# Interface changes in an antibody Fv directed at GABARAPL1

The surface covered by the binder on gamma-aminobutyric acid receptor-associated protein-like 1 (GABARAPL1) comprised a hydrophobic stretch of strand, the helices and loops beside it, and a border rich in lysine and arginine. All structures and binding effects were computed, and none of the binders was made or assayed.

Target sequence: MKFQYKEDHPFEYRKKEGEKIRKKYPDRVPVIVEKAPKARVPDLDKRKYLVPSDLTVGQFYFLIRKRIHLRPEDALFFFVNNTIPPTSATMGQLYEDNHEEDYFLYVAYSDESVYGK

Starting Fv: VH: QVQLVQSGAEVKKPGSSVKVSCKASGYGLDPSAISWVRQAPGQGLEWIGGIDTFSGTTNYNAKFQGRVTITVDKSTTTAYMELSSLRSEDTAVYFCARVEIGIDYDTIDVWGQGTTVTVSS VL: DIQMTQSPSSLSASVGDRVTITCKASQSIDSDLAWYQQKPGKAPKFLIYAASSRASGVPDRFSGSGSGTDFTLTISSLQPEDFATYFCQQSYSITFTFGQGTKLEIK

Structure prediction before any mutation:
């Protein structure tokens, strides 16, 4: 999946940032959240989040919906490694299973249930 | 829009305690942090500590460790800061402030109006 | 603790002037620095984060720069509403520290 954060910053910069954040806040996880290609939903005004490890994916989903001002009837899907994560998982579990070598978890969002459509 | 509304001014004697409240209105206390910062008359800003409003994890300035307790009541969306064993040098305006998740993880973006605490005999 | 030292402690300037305030950290803080404006009797107002990024609604005349230990806040053309006290703050550590403040007065 393609993320603007990776285009804006070289790997060594991102890795240093991720390591620092993980050491500083061991009970939180750093997450990059960006709109998927071709998605018909608003952009986020911020893409870097530091979320509690015990926050569920469903709770984080709700917070992102509110931040992009979606109505209750509007669809929204998260993608991690091209897969929709289960809403009952914690962000900590999702991070441990899916973080990249720069120590960030990358999450795309879309109004479509298939990434890039 | 988020507003932080603090409790009113307090006058206290040395050796007593003060508990300042900070009620969030508007968008609530969703997974963020609340920090407490004080300012003595004519002086700069001094960070006291903060609380993760989701987990309840606290971090304190070592200067206040052992005298300060920061808590949150999620049902009323209110944070509290209690400072014990008050001295005259604790006379200050006490601010609560919200740290917004996703912008420089520890920057303060919303401030309460401040609560004046005066410690005198 | 990371000490933040601002310079100058105070300055006088006229409307239209270019003003520069500096902040020095006792150790490298990367770019984890914010600037705040405070008027008498009011809570601080958020101006700059990540050393150089303006907060929402902050006029273009405010700019921040620097990394490591040396940081600068610049007001390119001073306006009457800019007379205030300015604070830097590091967020590199989980224990925040603020600079002592710089009071900007009208000449």

Binder residues are marked HC (heavy chain) or LC (light chain) and numbered sequentially along each chain; unmarked residues belong to the target. A script chose each variant's changes and applied them to the best design so far, the incumbent.

## Variant 1

HC Phe54Tyr, HC Tyr105Gly and LC Ile94Gly left predicted binding neither tighter nor looser than in the starting design, which remained the incumbent. HC Tyr54 still lay against target Pro52 and Leu55, but no longer against Asp54 or Gln59. LC Gly94 gave up the packing on Tyr25, whereas HC Tyr105 had no stable contact to lose.

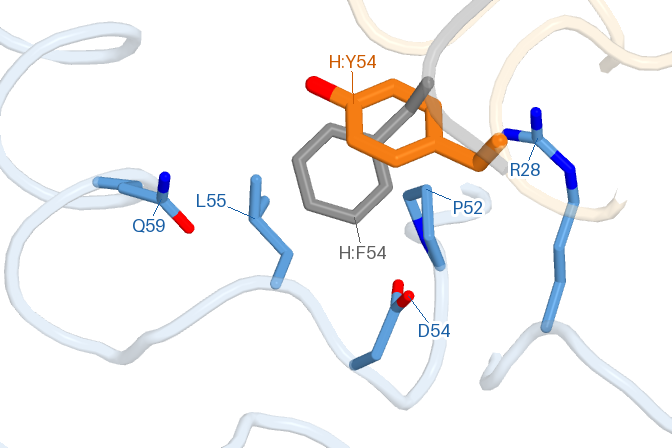
HC Phe54Tyr beside target Pro52, Asp54, Leu55 and Gln59, with the old side chain in gray, the new in orange and target residues in blue. These views use one predicted model apiece and draw its polar contacts as dashes; the discussion ignores those that don't recur across predictions.

## Variant 2

The binder bearing HC Tyr27Gln and HC Asp52Phe was predicted to hold the target less well than the incumbent. The first change removed aromatic packing on target Lys66. The second abolished a salt bridge to Arg28, and the phenylalanine instead met Asp8 and His9 in a different binding pose. The lost charge pair may have helped to orient the Fv.

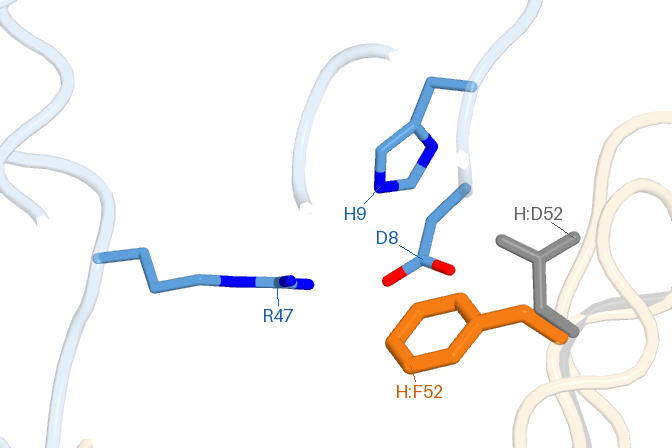
HC Asp52Phe near target Asp8, His9 and Arg47, with the old binder superposed on the new pose.

## Variant 3

With HC Asp52Glu and LC Tyr92Glu, modelled binding ended up far worse. The Fv could not be placed reliably, so its new contacts were unknown. Previously, HC Asp52 had paired with target Arg28 and the LC Tyr92 ring had rested on Lys20. Lengthening the acid or removing the ring could each have been responsible.

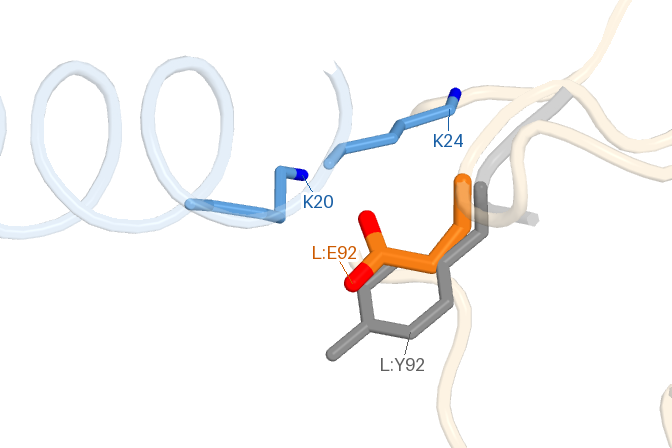
LC Tyr92Glu near target Lys20 and Lys24, with the variant superposed on the earlier design's pose.

## Variant 4

HC Pro31Phe, HC Phe54Tyr and HC Ile101Leu gave a tighter predicted binder, which became the incumbent. HC Pro31 had touched target Pro52, Leu55 and Leu63; the larger phenylalanine reached a hydrophobic cluster of Tyr49, Val51, Phe60 and Leu63. HC Tyr54 kept most of the earlier ring packing and, unlike in variant 1, hydrogen-bonded to Asp54. HC Leu101 retained Leu50 and added Tyr25 and Arg28.

Together these gains apparently outweighed the loss of LC packing on Lys20 and Tyr25, and of a hydrogen bond from HC Thr57 to Asp27.

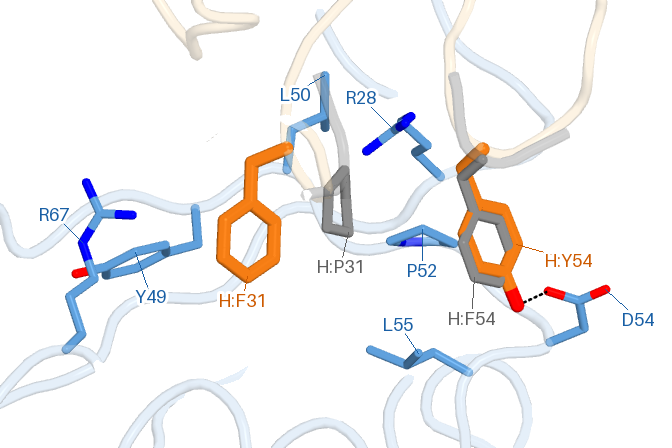
HC Pro31Phe and HC Phe54Tyr near target Tyr49, Pro52, Asp54 and Leu55, with the old binder superposed on the new pose.

## Variant 5

The binder bearing HC Phe31Trp and HC Ile103Thr was computed to bind about as well as the incumbent and was not retained. Tryptophan met the same hydrophobic cluster as phenylalanine, suggesting that the larger ring added little. At HC position 103, packing shifted from target Lys48 to Lys46.

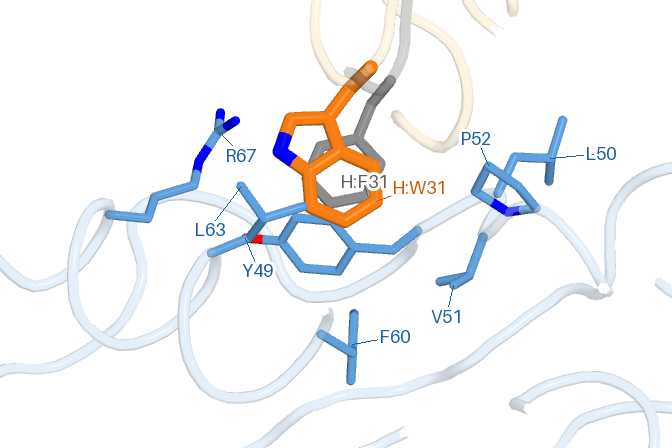
HC Phe31Trp among target Tyr49, Val51, Phe60 and Leu63.

## Variant 6

With HC Ser55Tyr and LC Ile94Thr, predicted binding improved, and both changes were carried forward. The serine had made no lasting contact, whereas the tyrosine packed against target Asp27 and Pro52 and hydrogen-bonded to the backbones of Asp27 and Ser53. Its reach and polar tip seemed well suited to these loops. The LC change may also have contributed, since LC Thr94 settled against Lys24, which the isoleucine had only grazed, and LC Tyr92 regained Lys20.

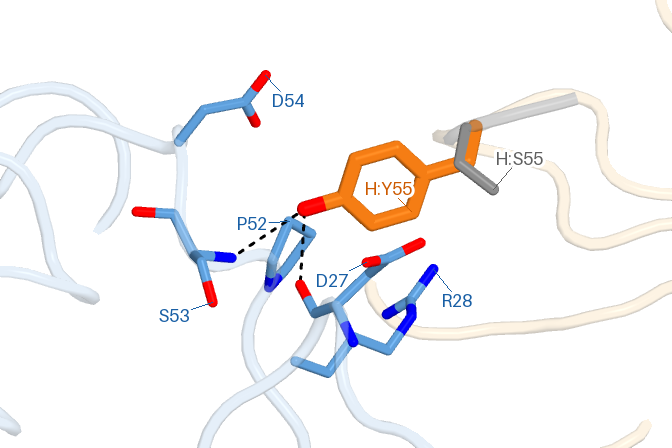
HC Ser55Tyr beside target Asp27, Pro52 and Ser53.

## Variant 7

HC Tyr54Ile and HC Gly102Arg made the Fv a far looser predicted binder, with no dependable pose. Isoleucine lacked the ring and hydroxyl that had engaged target Pro52, Asp54 and Leu55. HC Gly102 had skimmed Ile21, Tyr25 and Leu50, a largely nonpolar setting probably ill suited to a bulky cation.

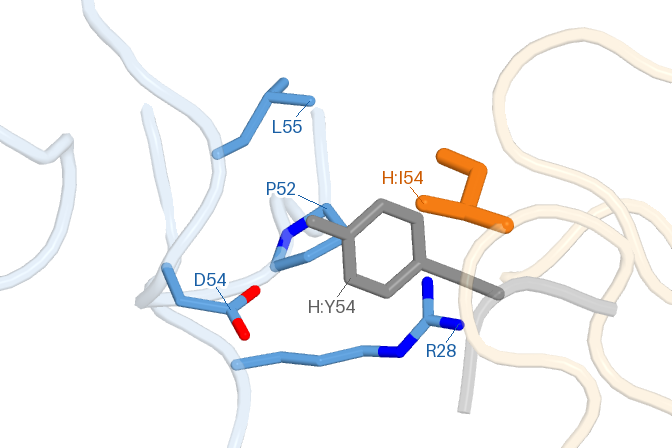
HC Tyr54Ile beside target Pro52, Asp54 and Leu55.

## Variant 8

The binder bearing HC Asp30Arg, LC Ser93Thr and LC Phe96Tyr was expected to bind worse than the incumbent. HC Arg30 kept the packing on target Leu63 and gained a backbone hydrogen bond to Arg28, while the new LC side chains only brushed Lys24 and Tyr25. LC Tyr92 lost its backbone hydrogen bond to Lys24. That loss, or extra positive charge near a basic surface, may have caused the decline.

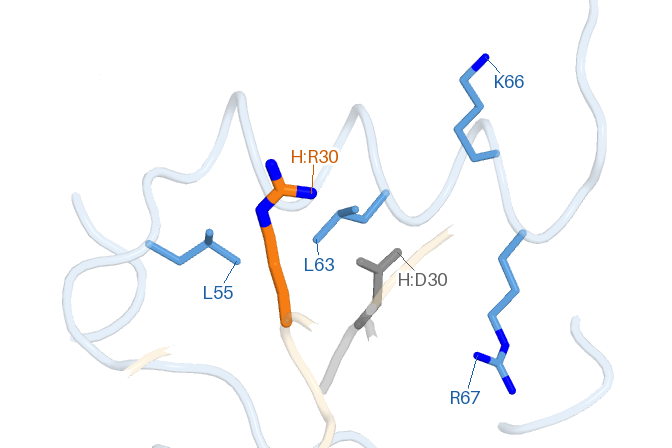
HC Asp30Arg near target Leu63, Lys66 and Arg67.

## Variant 9

With HC Ala33Ile and HC Gly102Leu, computed binding ended up worse. HC position 33 had no persistent target contact before or after. HC Leu102 did not pack on the nonpolar patch that the glycine had skimmed and only grazed target Lys46, suggesting that the patch left little room for a side chain.

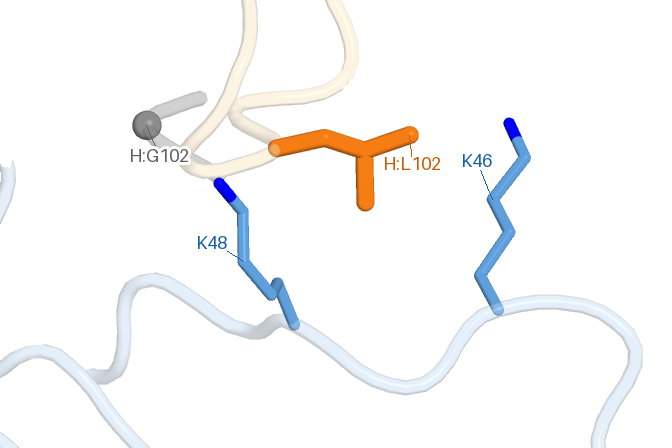
HC Gly102Leu near target Lys46 and Lys48, with the old binder superposed on the new pose.

## Variant 10

HC Tyr27Trp, HC Asp106Ile and LC Asp30Tyr made predicted binding far looser. HC Ile106 still lay against target Tyr25 but lost the hydrogen bond to it and the salt bridge to Lys24. LC Tyr30 forfeited a salt bridge to Lys20, and HC Trp27 lost the tyrosine's packing on Arg67. A new main-chain hydrogen bond between HC Leu101 and Leu50 evidently did not compensate.

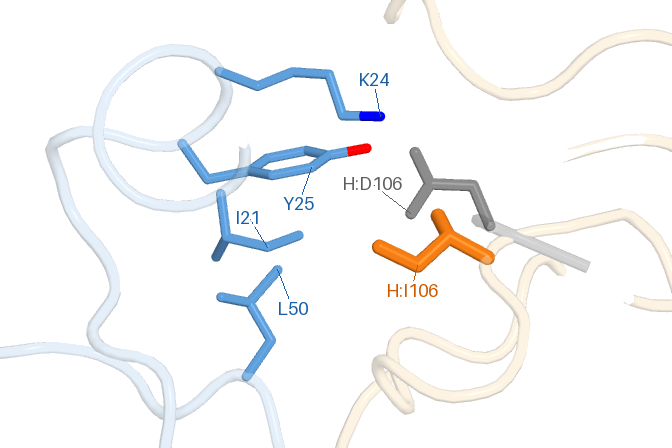
HC Asp106Ile beside target Ile21, Lys24 and Tyr25.

## Variant 11

The binder bearing HC Glu100Asp, HC Leu101His and HC Tyr105Phe was modelled as holding the target less well than the incumbent. HC Asp100 lost the salt bridges to target Lys46 and Arg67, plausibly because it was too short. HC His101 kept Leu50 but not Tyr25 or Arg28. HC Phe105 traded a hydrogen bond to Tyr13 for packing on Ile21, Lys48, Tyr49, Leu50 and Phe104, which apparently could not offset the losses.

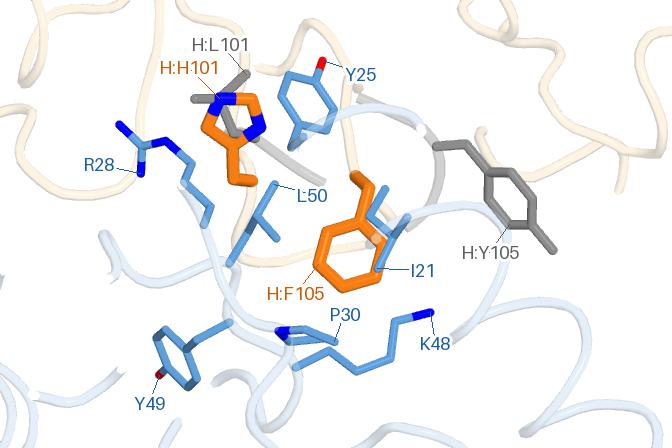
HC Tyr105Phe and HC Leu101His near target Ile21, Tyr25, Lys48 and Leu50.

## Variant 12

With HC Phe31Pro, HC Tyr54Phe and HC Tyr55Thr, predicted binding ended up worse. The proline retained only target Pro52, vacating the hydrophobic cluster. The other changes preserved some packing but removed the hydrogen bonds to Asp54, Asp27 and Ser53, although HC Thr57 regained its bond to Asp27. HC Glu100 also lost Arg67. The result supported the joint value of the aromatic residues introduced earlier.

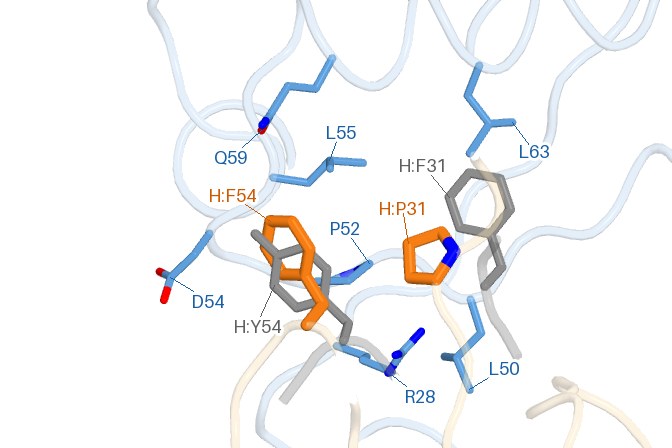
HC Phe31Pro and HC Tyr54Phe near target Pro52, Asp54, Leu55 and Leu63.

## Variant 13

HC Phe31Trp, HC Tyr54Leu and HC Tyr105Val gave a far looser predicted binder. HC Leu54 touched only target Pro52, losing Leu55 and the hydrogen bond to Asp54, and HC Val105 lost the bond to Tyr13. HC Trp31 still reached Tyr49, Phe60 and Leu63 and had been tolerated in variant 5, so the tyrosine replacements were the likelier causes.

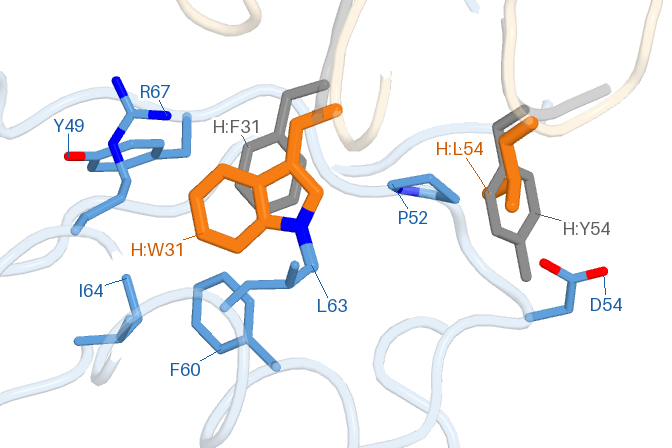
HC Phe31Trp and HC Tyr54Leu near target Tyr49, Pro52, Asp54 and Phe60.

## Variant 14

The binder bearing HC Gly102Gln, LC Ser93Thr and LC Thr94Ile was computed to bind far worse than the incumbent. HC Gln102 lay against target Lys46 instead of the glycine's nonpolar patch, and the like-charge approach of HC Arg98 moved from Arg67 to Lys46. LC Ile94 packed on Tyr25 in place of Lys24, while LC position 93 remained marginal. Losing the glycine may have distorted the HC loop.

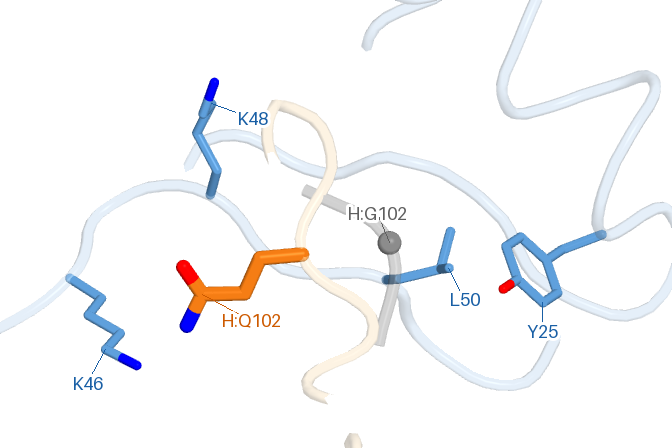
HC Gly102Gln near target Tyr25, Lys46, Lys48 and Leu50.

## Variant 15

With HC Asp30Arg and LC Ser93Thr, modelled binding ended up far worse. HC Asp30 had packed on target Leu63, whereas the arginine only brushed Arg28, Pro52 and Leu63. LC Thr93, like the serine, scarcely met Lys24. Comparison with variant 8 suggested that LC Phe96Tyr had softened the decline there, but the contacts did not explain so large a loss.

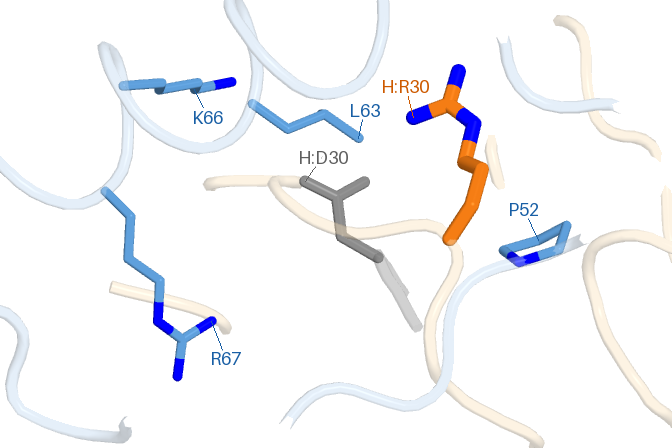
HC Asp30Arg near target Pro52, Leu63, Lys66 and Arg67.

## Variant 16

HC Asp30Phe, HC Tyr55Ile and HC Ile103Asp left predicted binding about unchanged, and the incumbent was kept. HC Phe30 added packing on target Leu55 and a backbone hydrogen bond to Arg28. HC Ile55 packed on Asp27, Arg28 and Pro52 without the tyrosine's hydrogen bonds, and HC Asp103 lost contact with Lys48 and Tyr49. Gains and losses may have cancelled.

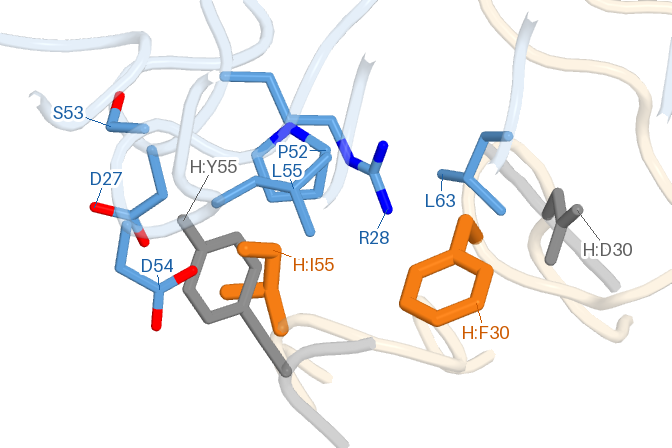
HC Tyr55Ile and HC Asp30Phe near target Asp27, Arg28, Pro52, Leu55 and Leu63.

## Final design and target preferences

Variant 6 was the best design, carrying HC Pro31Phe, HC Phe54Tyr, HC Ser55Tyr, HC Ile101Leu and LC Ile94Thr. It was predicted to bind far better than the starting Fv, with moderate confidence in the modelled interface.

Final Fv: VH: QVQLVQSGAEVKKPGSSVKVSCKASGYGLDFSAISWVRQAPGQGLEWIGGIDTYYGTTNYNAKFQGRVTITVDKSTTTAYMELSSLRSEDTAVYFCARVELGIDYDTIDVWGQGTTVTVSS VL: DIQMTQSPSSLSASVGDRVTITCKASQSIDSDLAWYQQKPGKAPKFLIYAASSRASGVPDRFSGSGSGTDFTLTISSLQPEDFATYFCQQSYSTTFTFGQGTKLEIK

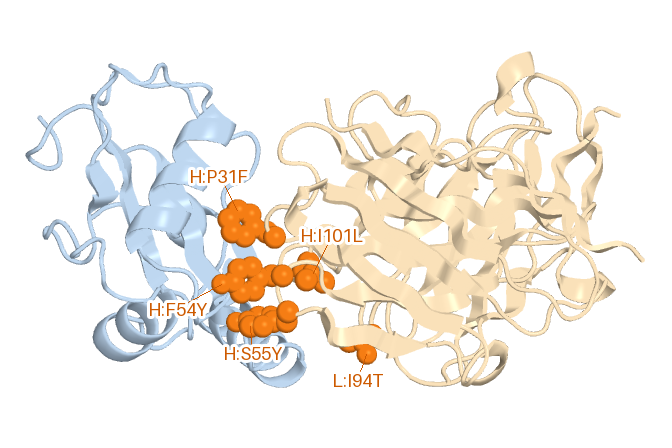
The final complex, with the target in pale blue, the binder in pale orange and side chains differing from the start as orange spheres.

The predictions favored a hydrophobic center, with an aromatic ring at HC 31 against target Tyr49, Val51, Phe60 and Leu63, and leucine at HC 101 against Tyr25 and Leu50. Beside it, they favored tyrosines at HC 54 and HC 55 that both packed around Pro52 and hydrogen-bonded to the neighboring loops, although isoleucine at HC 55 was tolerated in one combination. The basic border was best matched by acids: HC Asp52 for Arg28, HC Glu100 for Lys46 and Arg67, HC Asp104 for Lys48, HC Asp106 for Lys24, HC Asp109 for Lys46, and LC Asp30 and LC Asp32 for Lys20.

Because changes came in groups, these single-position preferences remained inferences. The predictions disfavored variants that replaced or resized the salt-bridging acids tested, added a side chain at HC Gly102, put an aliphatic residue at HC 54, or combined HC Asp30Arg with LC Ser93Thr.